Q: What is the target, and where does the binder sit on it?

A: It is a YopX domain-containing protein from Paenibacillus. The binder, a nanobody, covers a site made of loops, strands and a helix. All structures and outcomes here are computed, with no experiment behind them.

Q: The target sequence is: MSRPIKFRVWDEQNKRMLGSDCVDLLIDFSGRVNSHDTGVLNGYNNTPQYPIMQYTGVHDDTEEQAELFDGDIAEVEYEGQKHICKVKYCGGGYMFVADSLPDSYLWLSEFIEFDREYCWAEGTKKLGNIHDHPYLLEAAQ

The starting nanobody is: QVQLVESGGGLVQVGGSLRLSCVVSGSTSSIYSMGWYRQAPGKRREMVADIFSNGLIYYAGSVKGRFTISRDNAKKTSYLQMNNVKPEDTGVYYCRLFRDEDYWGQGTQVTVSS

A model of the two together, with the target as the first chain:
């Protein structure tokens, strides 16, 4: 079975993550957030009004098995050190990005462990996301 | 299945203290990233304090030095100790658990009277 296709959508105007009570909005086949009555055209899918966080298909390494999304912030253990990283999509894959890492990033795939269809990133712990918790990245300085 | 229940709200005089509690039920994990948020009438909900699963703590600037967030992992409970309260602290206080889904409590009213 392929991974579940899941998204989280941030409402930049109202500063909130949209939940299951938001039945008016759609993500079209071009990845744009549209209203049920009138489409909201996002141009090149980069319109900041409704940032989309796609599920990576990978869980963190905790008892809760938290799902990692594009734009999440996680604590990542690498070579005996802990780093506060954001999860970022780039070039067909996901990365952990942090200035404290040797090259400022590591590919998520370097952390993958799996058992049959279950995938997790070893040594990781989801903390929050860049929209709700931008201050987590500031503290990492 | 996961439920958050706040308690401890009520009427408090300016300069007084109040302690809010939030109990998590329906989960097997003992450690969460949790927060306290508040909403005054006619205003958007704002972060008051967050405590992350790795132990980091952050406060809104308006409450830093006056409020303290803590967590008892064995009881799956988060606390918000509110000291030296001000009229602008009036509002409905919600606890939040932020992982795969956002879970919110029902809210507890805090009213600061002069």

How do they meet?

A: Numbering each chain sequentially, the binder's CDR1 lies by target E64, CDR2 meets target L127, Y135 and L136, and CDR3 reaches target D132 and H133.

Q: What is S30G+F98W likely to do to binding?

A: Likely enhance it, making this the running best. In CDR3, W98 keeps phenylalanine's packing on target H133 and adds a hydrogen bond to the target's L127 backbone. CDR1's G30 only grazes the target, though binder I31 gains a backbone hydrogen bond to target E64. Either swap could be responsible.

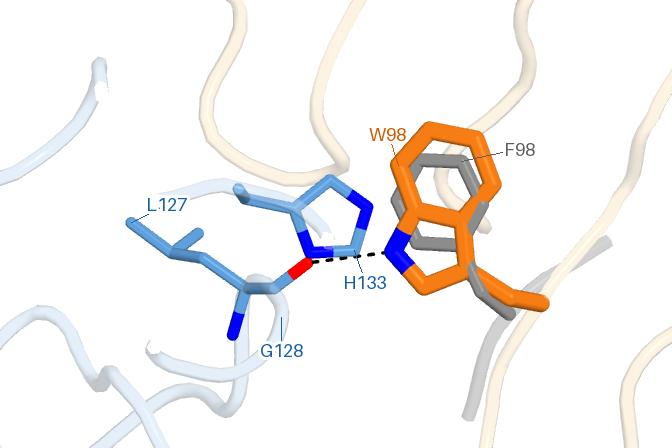
F98W beside target L127, G128 and H133, with the old side chain gray, the new one orange and target residues blue. These views use one predicted model apiece and draw its polar contacts as dashes; a bond that most other predictions lack is treated as absent in the text.

Q: Is L56I+R99K predicted to improve on the running best?

A: No, it is a large step backward. CDR2's position 56 has little contact either way. CDR3's R99 makes a backbone hydrogen bond to target K126, whereas K99 has no lasting contact, and neighbouring bonds disappear. Keeping the charge seems insufficient, though L56I may contribute.

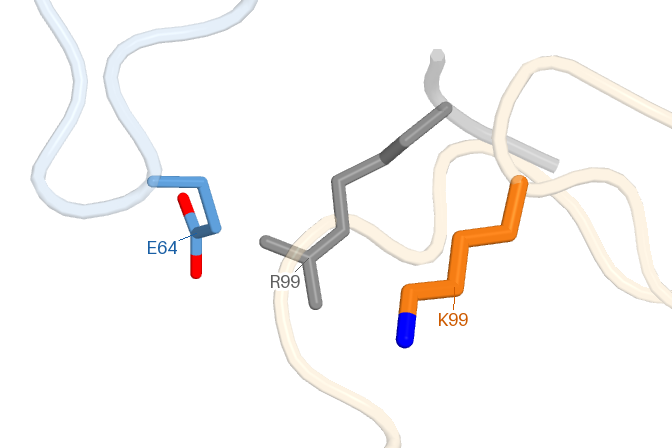
R99K near target E64.

Q: Does Y58D+E101N weaken the hold on the target?

A: Yes, the predicted hold is much weaker, with no reliable pose. CDR2's Y58 rests against target Y135 and L136, while CDR3's E101 only brushes the target. Putting a charge against that hydrophobic patch is the likelier cause.

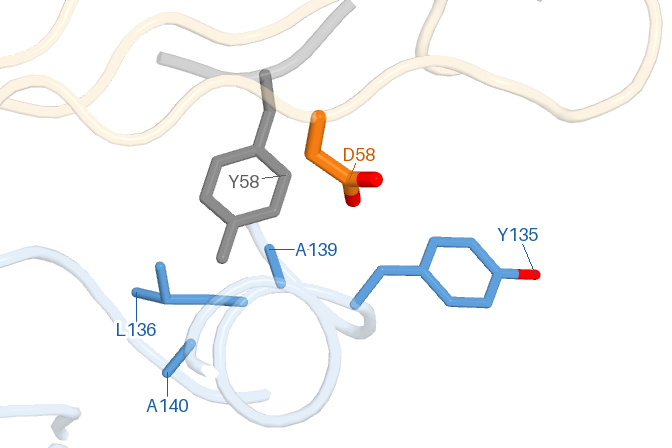
Y58D by target Y135, L136, A139 and A140.

Q: Is binding better after D50V, or not?

A: It is predicted to be far worse, without a dependable pose. CDR2's D50 hydrogen-bonds to target Y135. Valine's side chain cannot, which suggests this bond is an anchor.

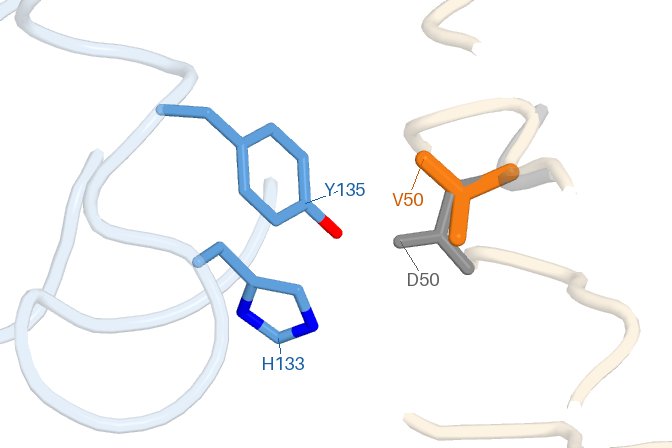
D50V laid onto the earlier pose, near target H133 and Y135.

Q: Does G30S+I31T lose affinity?

A: No, predicted affinity is about the same, and the running best stays. S30 has no stable contact, and T31 only skims target E64, losing I31's backbone bond. Binder S29 now packs on that glutamate, perhaps compensating.

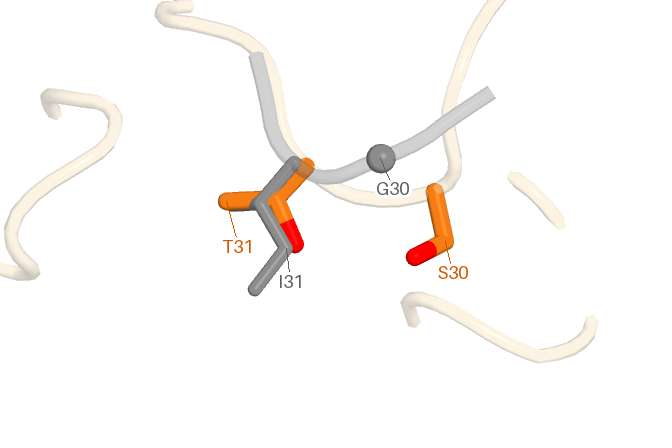
G30S+I31T, with the old binder laid onto the new pose.

Q: What is S29F+G30S likely to do?

A: Likely diminish binding greatly. Both CDR1 positions go from glancing contact to nothing steady, and binder I31 loses its backbone bond to target E64. Since the previous candidate tolerates G30S, the bulky phenylalanine is the stronger suspect.

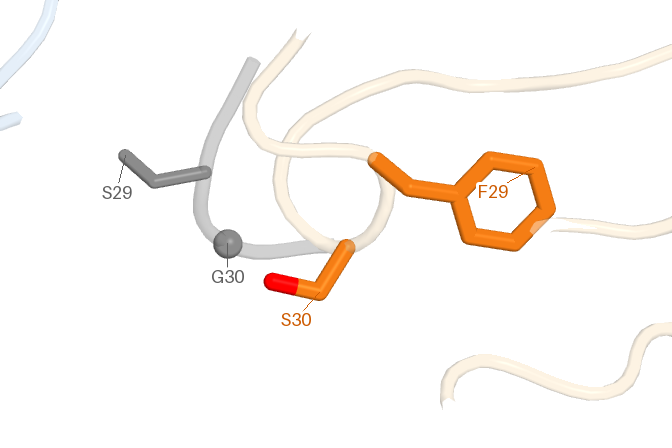
S29F+G30S, with the old binder laid onto the new pose.

Q: Is I31N+L56F a predicted improvement?

A: No, a step backward. N31 keeps the backbone bond to target E64, and F56 packs on target I84, which leucine scarcely reaches. These contacts don't explain the decline.

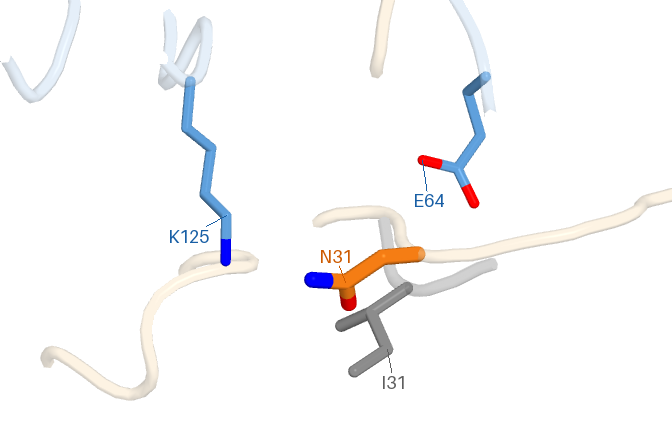
I31N near target E64 and K125.

Q: Does D50Y+F52N loosen the hold?

A: Yes, greatly, in a prediction that finds no trustworthy pose. Tyrosine may crowd the spot where D50 bonds to target Y135. Small, polar asparagine replaces CDR2's F52, which nestles against target L127, H133, Y135 and L136. Either could do the damage.

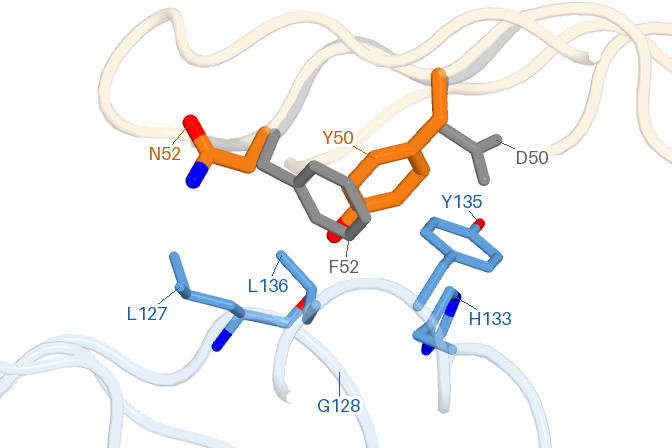
D50Y+F52N laid onto the earlier pose, by target L127, H133, Y135 and L136.

Q: Is binding better after I31R+F52L?

A: No, it is predicted to be far worse, and the pose is uncertain. A long, charged arginine might disturb the loop that bonds to target E64, and leucine offers less packing surface than F52. This candidate cannot separate the two.

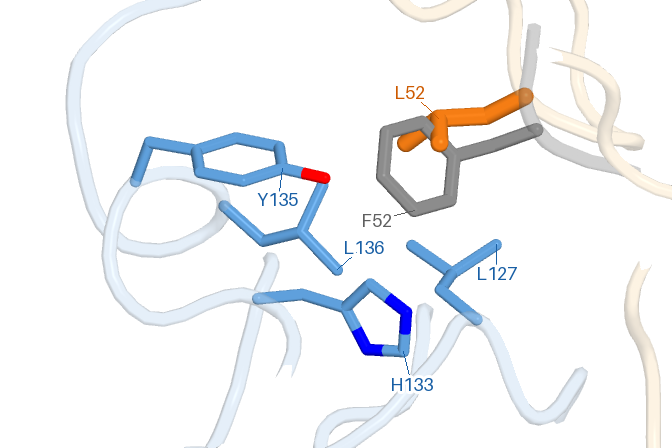
F52L near target L127, H133, Y135 and L136.

Q: Does F52L+R96L lose affinity?

A: No, it gains predicted affinity and becomes the running best. L52 packs only on target L136, and CDR3's L96 gives up arginine's salt bridge to target D132. However, binder W98 now packs on that aspartate while losing its own hydrogen bond, and binder E101 bonds to the target's S20 backbone. CDR3 may be settling into a better fit. Leucine can evidently work at 52, which casts suspicion on I31R in the previous candidate.

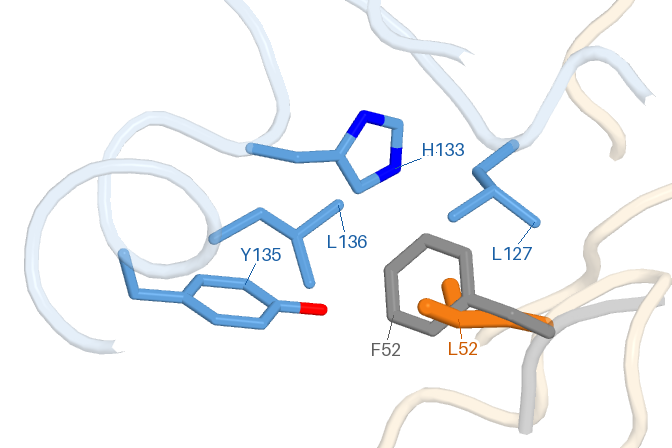
F52L beside target L127, H133, Y135 and L136.

Q: What is L52Y+S53Q likely to do?

A: Likely diminish binding sharply. Y52 adds packing on target H133, but CDR2's Q53 loses serine's packing on target K125 and its hydrogen bond to the target's K126 backbone. Glutamine may be too long for this close approach, though tyrosine could share the blame.

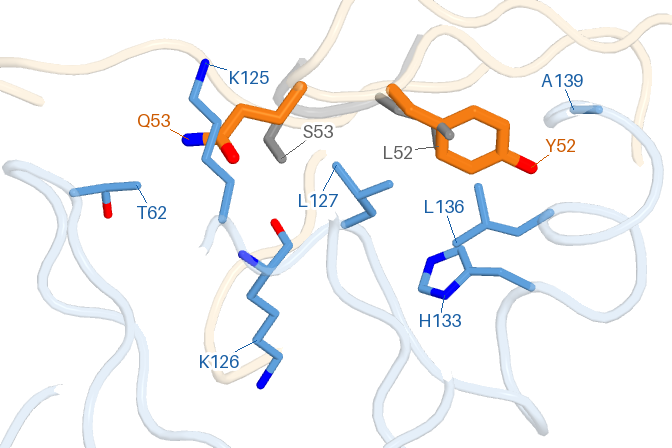
L52Y+S53Q near target K125, K126, L127, H133 and L136.

Q: Is W98Y predicted to improve on the running best?

A: Yes, and it takes over as the running best. Tyrosine packs on target D132 and H133 just as tryptophan does. Its smaller ring with a polar tip may suit these polar neighbours, but the contacts don't reveal the reason.

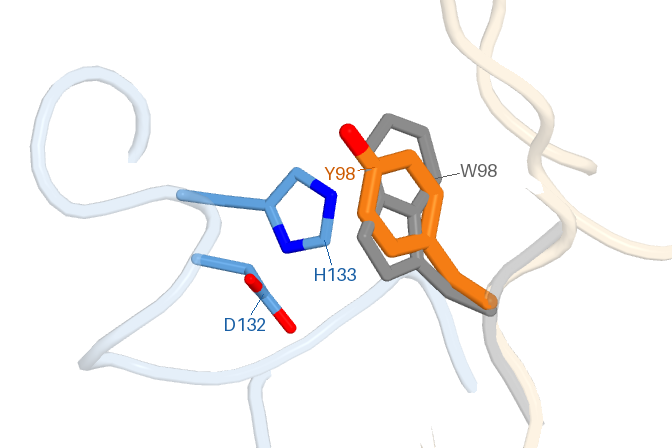
W98Y against target D132 and H133.

Q: Does Y98F+D102S reduce the hold?

A: Yes, the modelled hold drops steeply. F98 keeps target H133 but leaves D132 for the target stretch from K126 to N129. CDR3's S102 keeps the bonds to the target's M17 backbone, loses packing there, and trades a like-charge approach to target D132 for a hydrogen bond. That trade looks favorable, so the missing tyrosine hydroxyl or the lost packing may be the cost.

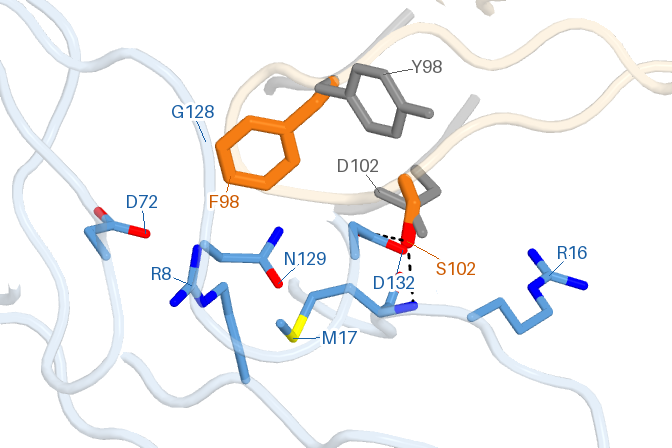
Y98F+D102S near target M17, G128, N129 and D132.

Q: Is binding better after S29G+Y103S?

A: No, predicted binding is essentially unchanged, so the running best stands. Binder S29 only grazes target E64, and CDR3's Y103 only grazes target D21. Neither replacement makes steady contact, and there seems little to lose.

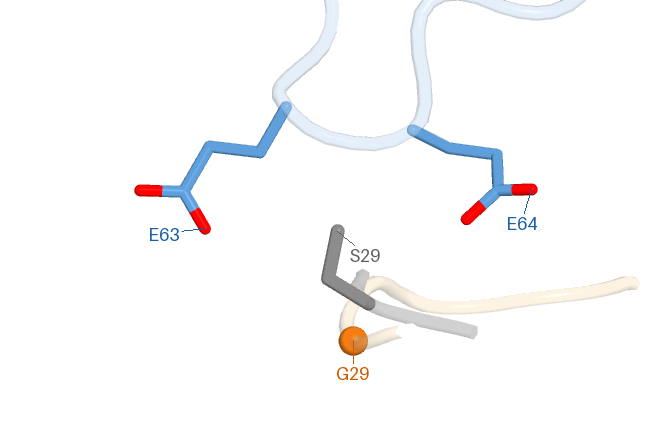
S29G near target E63 and E64.

Q: Does Y32K lose affinity?

A: Yes, much predicted affinity is lost. CDR1's Y32 lies against target E64. Lysine might be expected to pair with that acid, but instead packs on target K126 and L127. The pose shifts, and binder I31, S33 and S53 lose their original hydrogen bonds, suggesting that the ring helps position the binder.

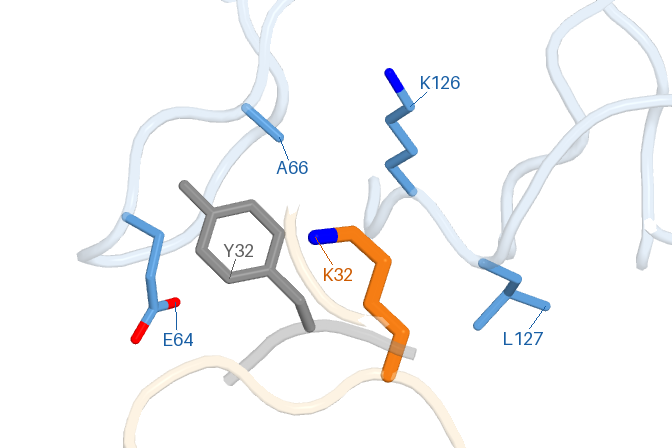
Y32K among target E64, A66, K126 and L127.

Q: What is D50E+D102S likely to do?

A: Likely diminish binding greatly, leaving no convincing pose. Glutamate keeps D50's charge but may overshoot its bond to target Y135. The earlier D102S candidate retains a pose, which points toward D50E without isolating it.

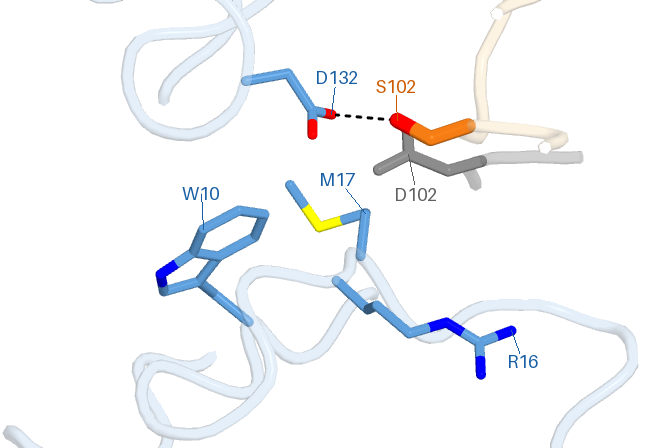
D102S near target W10, R16, M17 and D132.

Q: Which design comes out best?

A: The W98Y candidate, which carries S30G+F52L+R96L+F98Y relative to the start. Its predicted binding is far better than the start's, and its interface is modelled with confidence.

Its sequence is: QVQLVESGGGLVQVGGSLRLSCVVSGSTSGIYSMGWYRQAPGKRREMVADILSNGLIYYAGSVKGRFTISRDNAKKTSYLQMNNVKPEDTGVYYCLLYRDEDYWGQGTQVTVSS

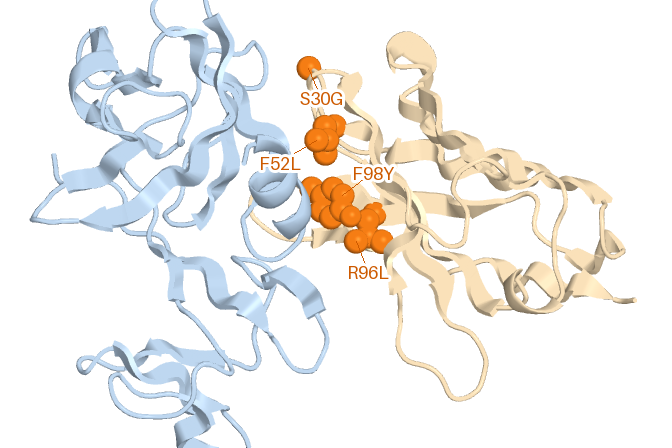
The final complex, target pale blue and binder pale orange, with changed side chains as orange spheres.

Q: What does this target want from a binder?

A: Around target Y135 and L136, the predictions favor a short hydrogen-bonding acid at binder position 50, an aromatic at 58 and a hydrophobic residue at 52, where leucine works alongside L96. They favor tyrosine at 32 against target E64, and tyrosine over tryptophan at 98 against target D132 and H133.

The favored design also bonds to the target's backbone, through binder S33 and S53 at target K126 and L127, and binder E101 and D102 at target M17, S20 and D21. Binder D100 forms a salt bridge with target K126.

The predictions argue against D50V and Y32K directly. Paired swaps also advise caution with bulk at 29 or 53, arginine at 31, and replacing Y58, R99 or D102. Extra contacts or a preserved charge do not ensure better predicted binding.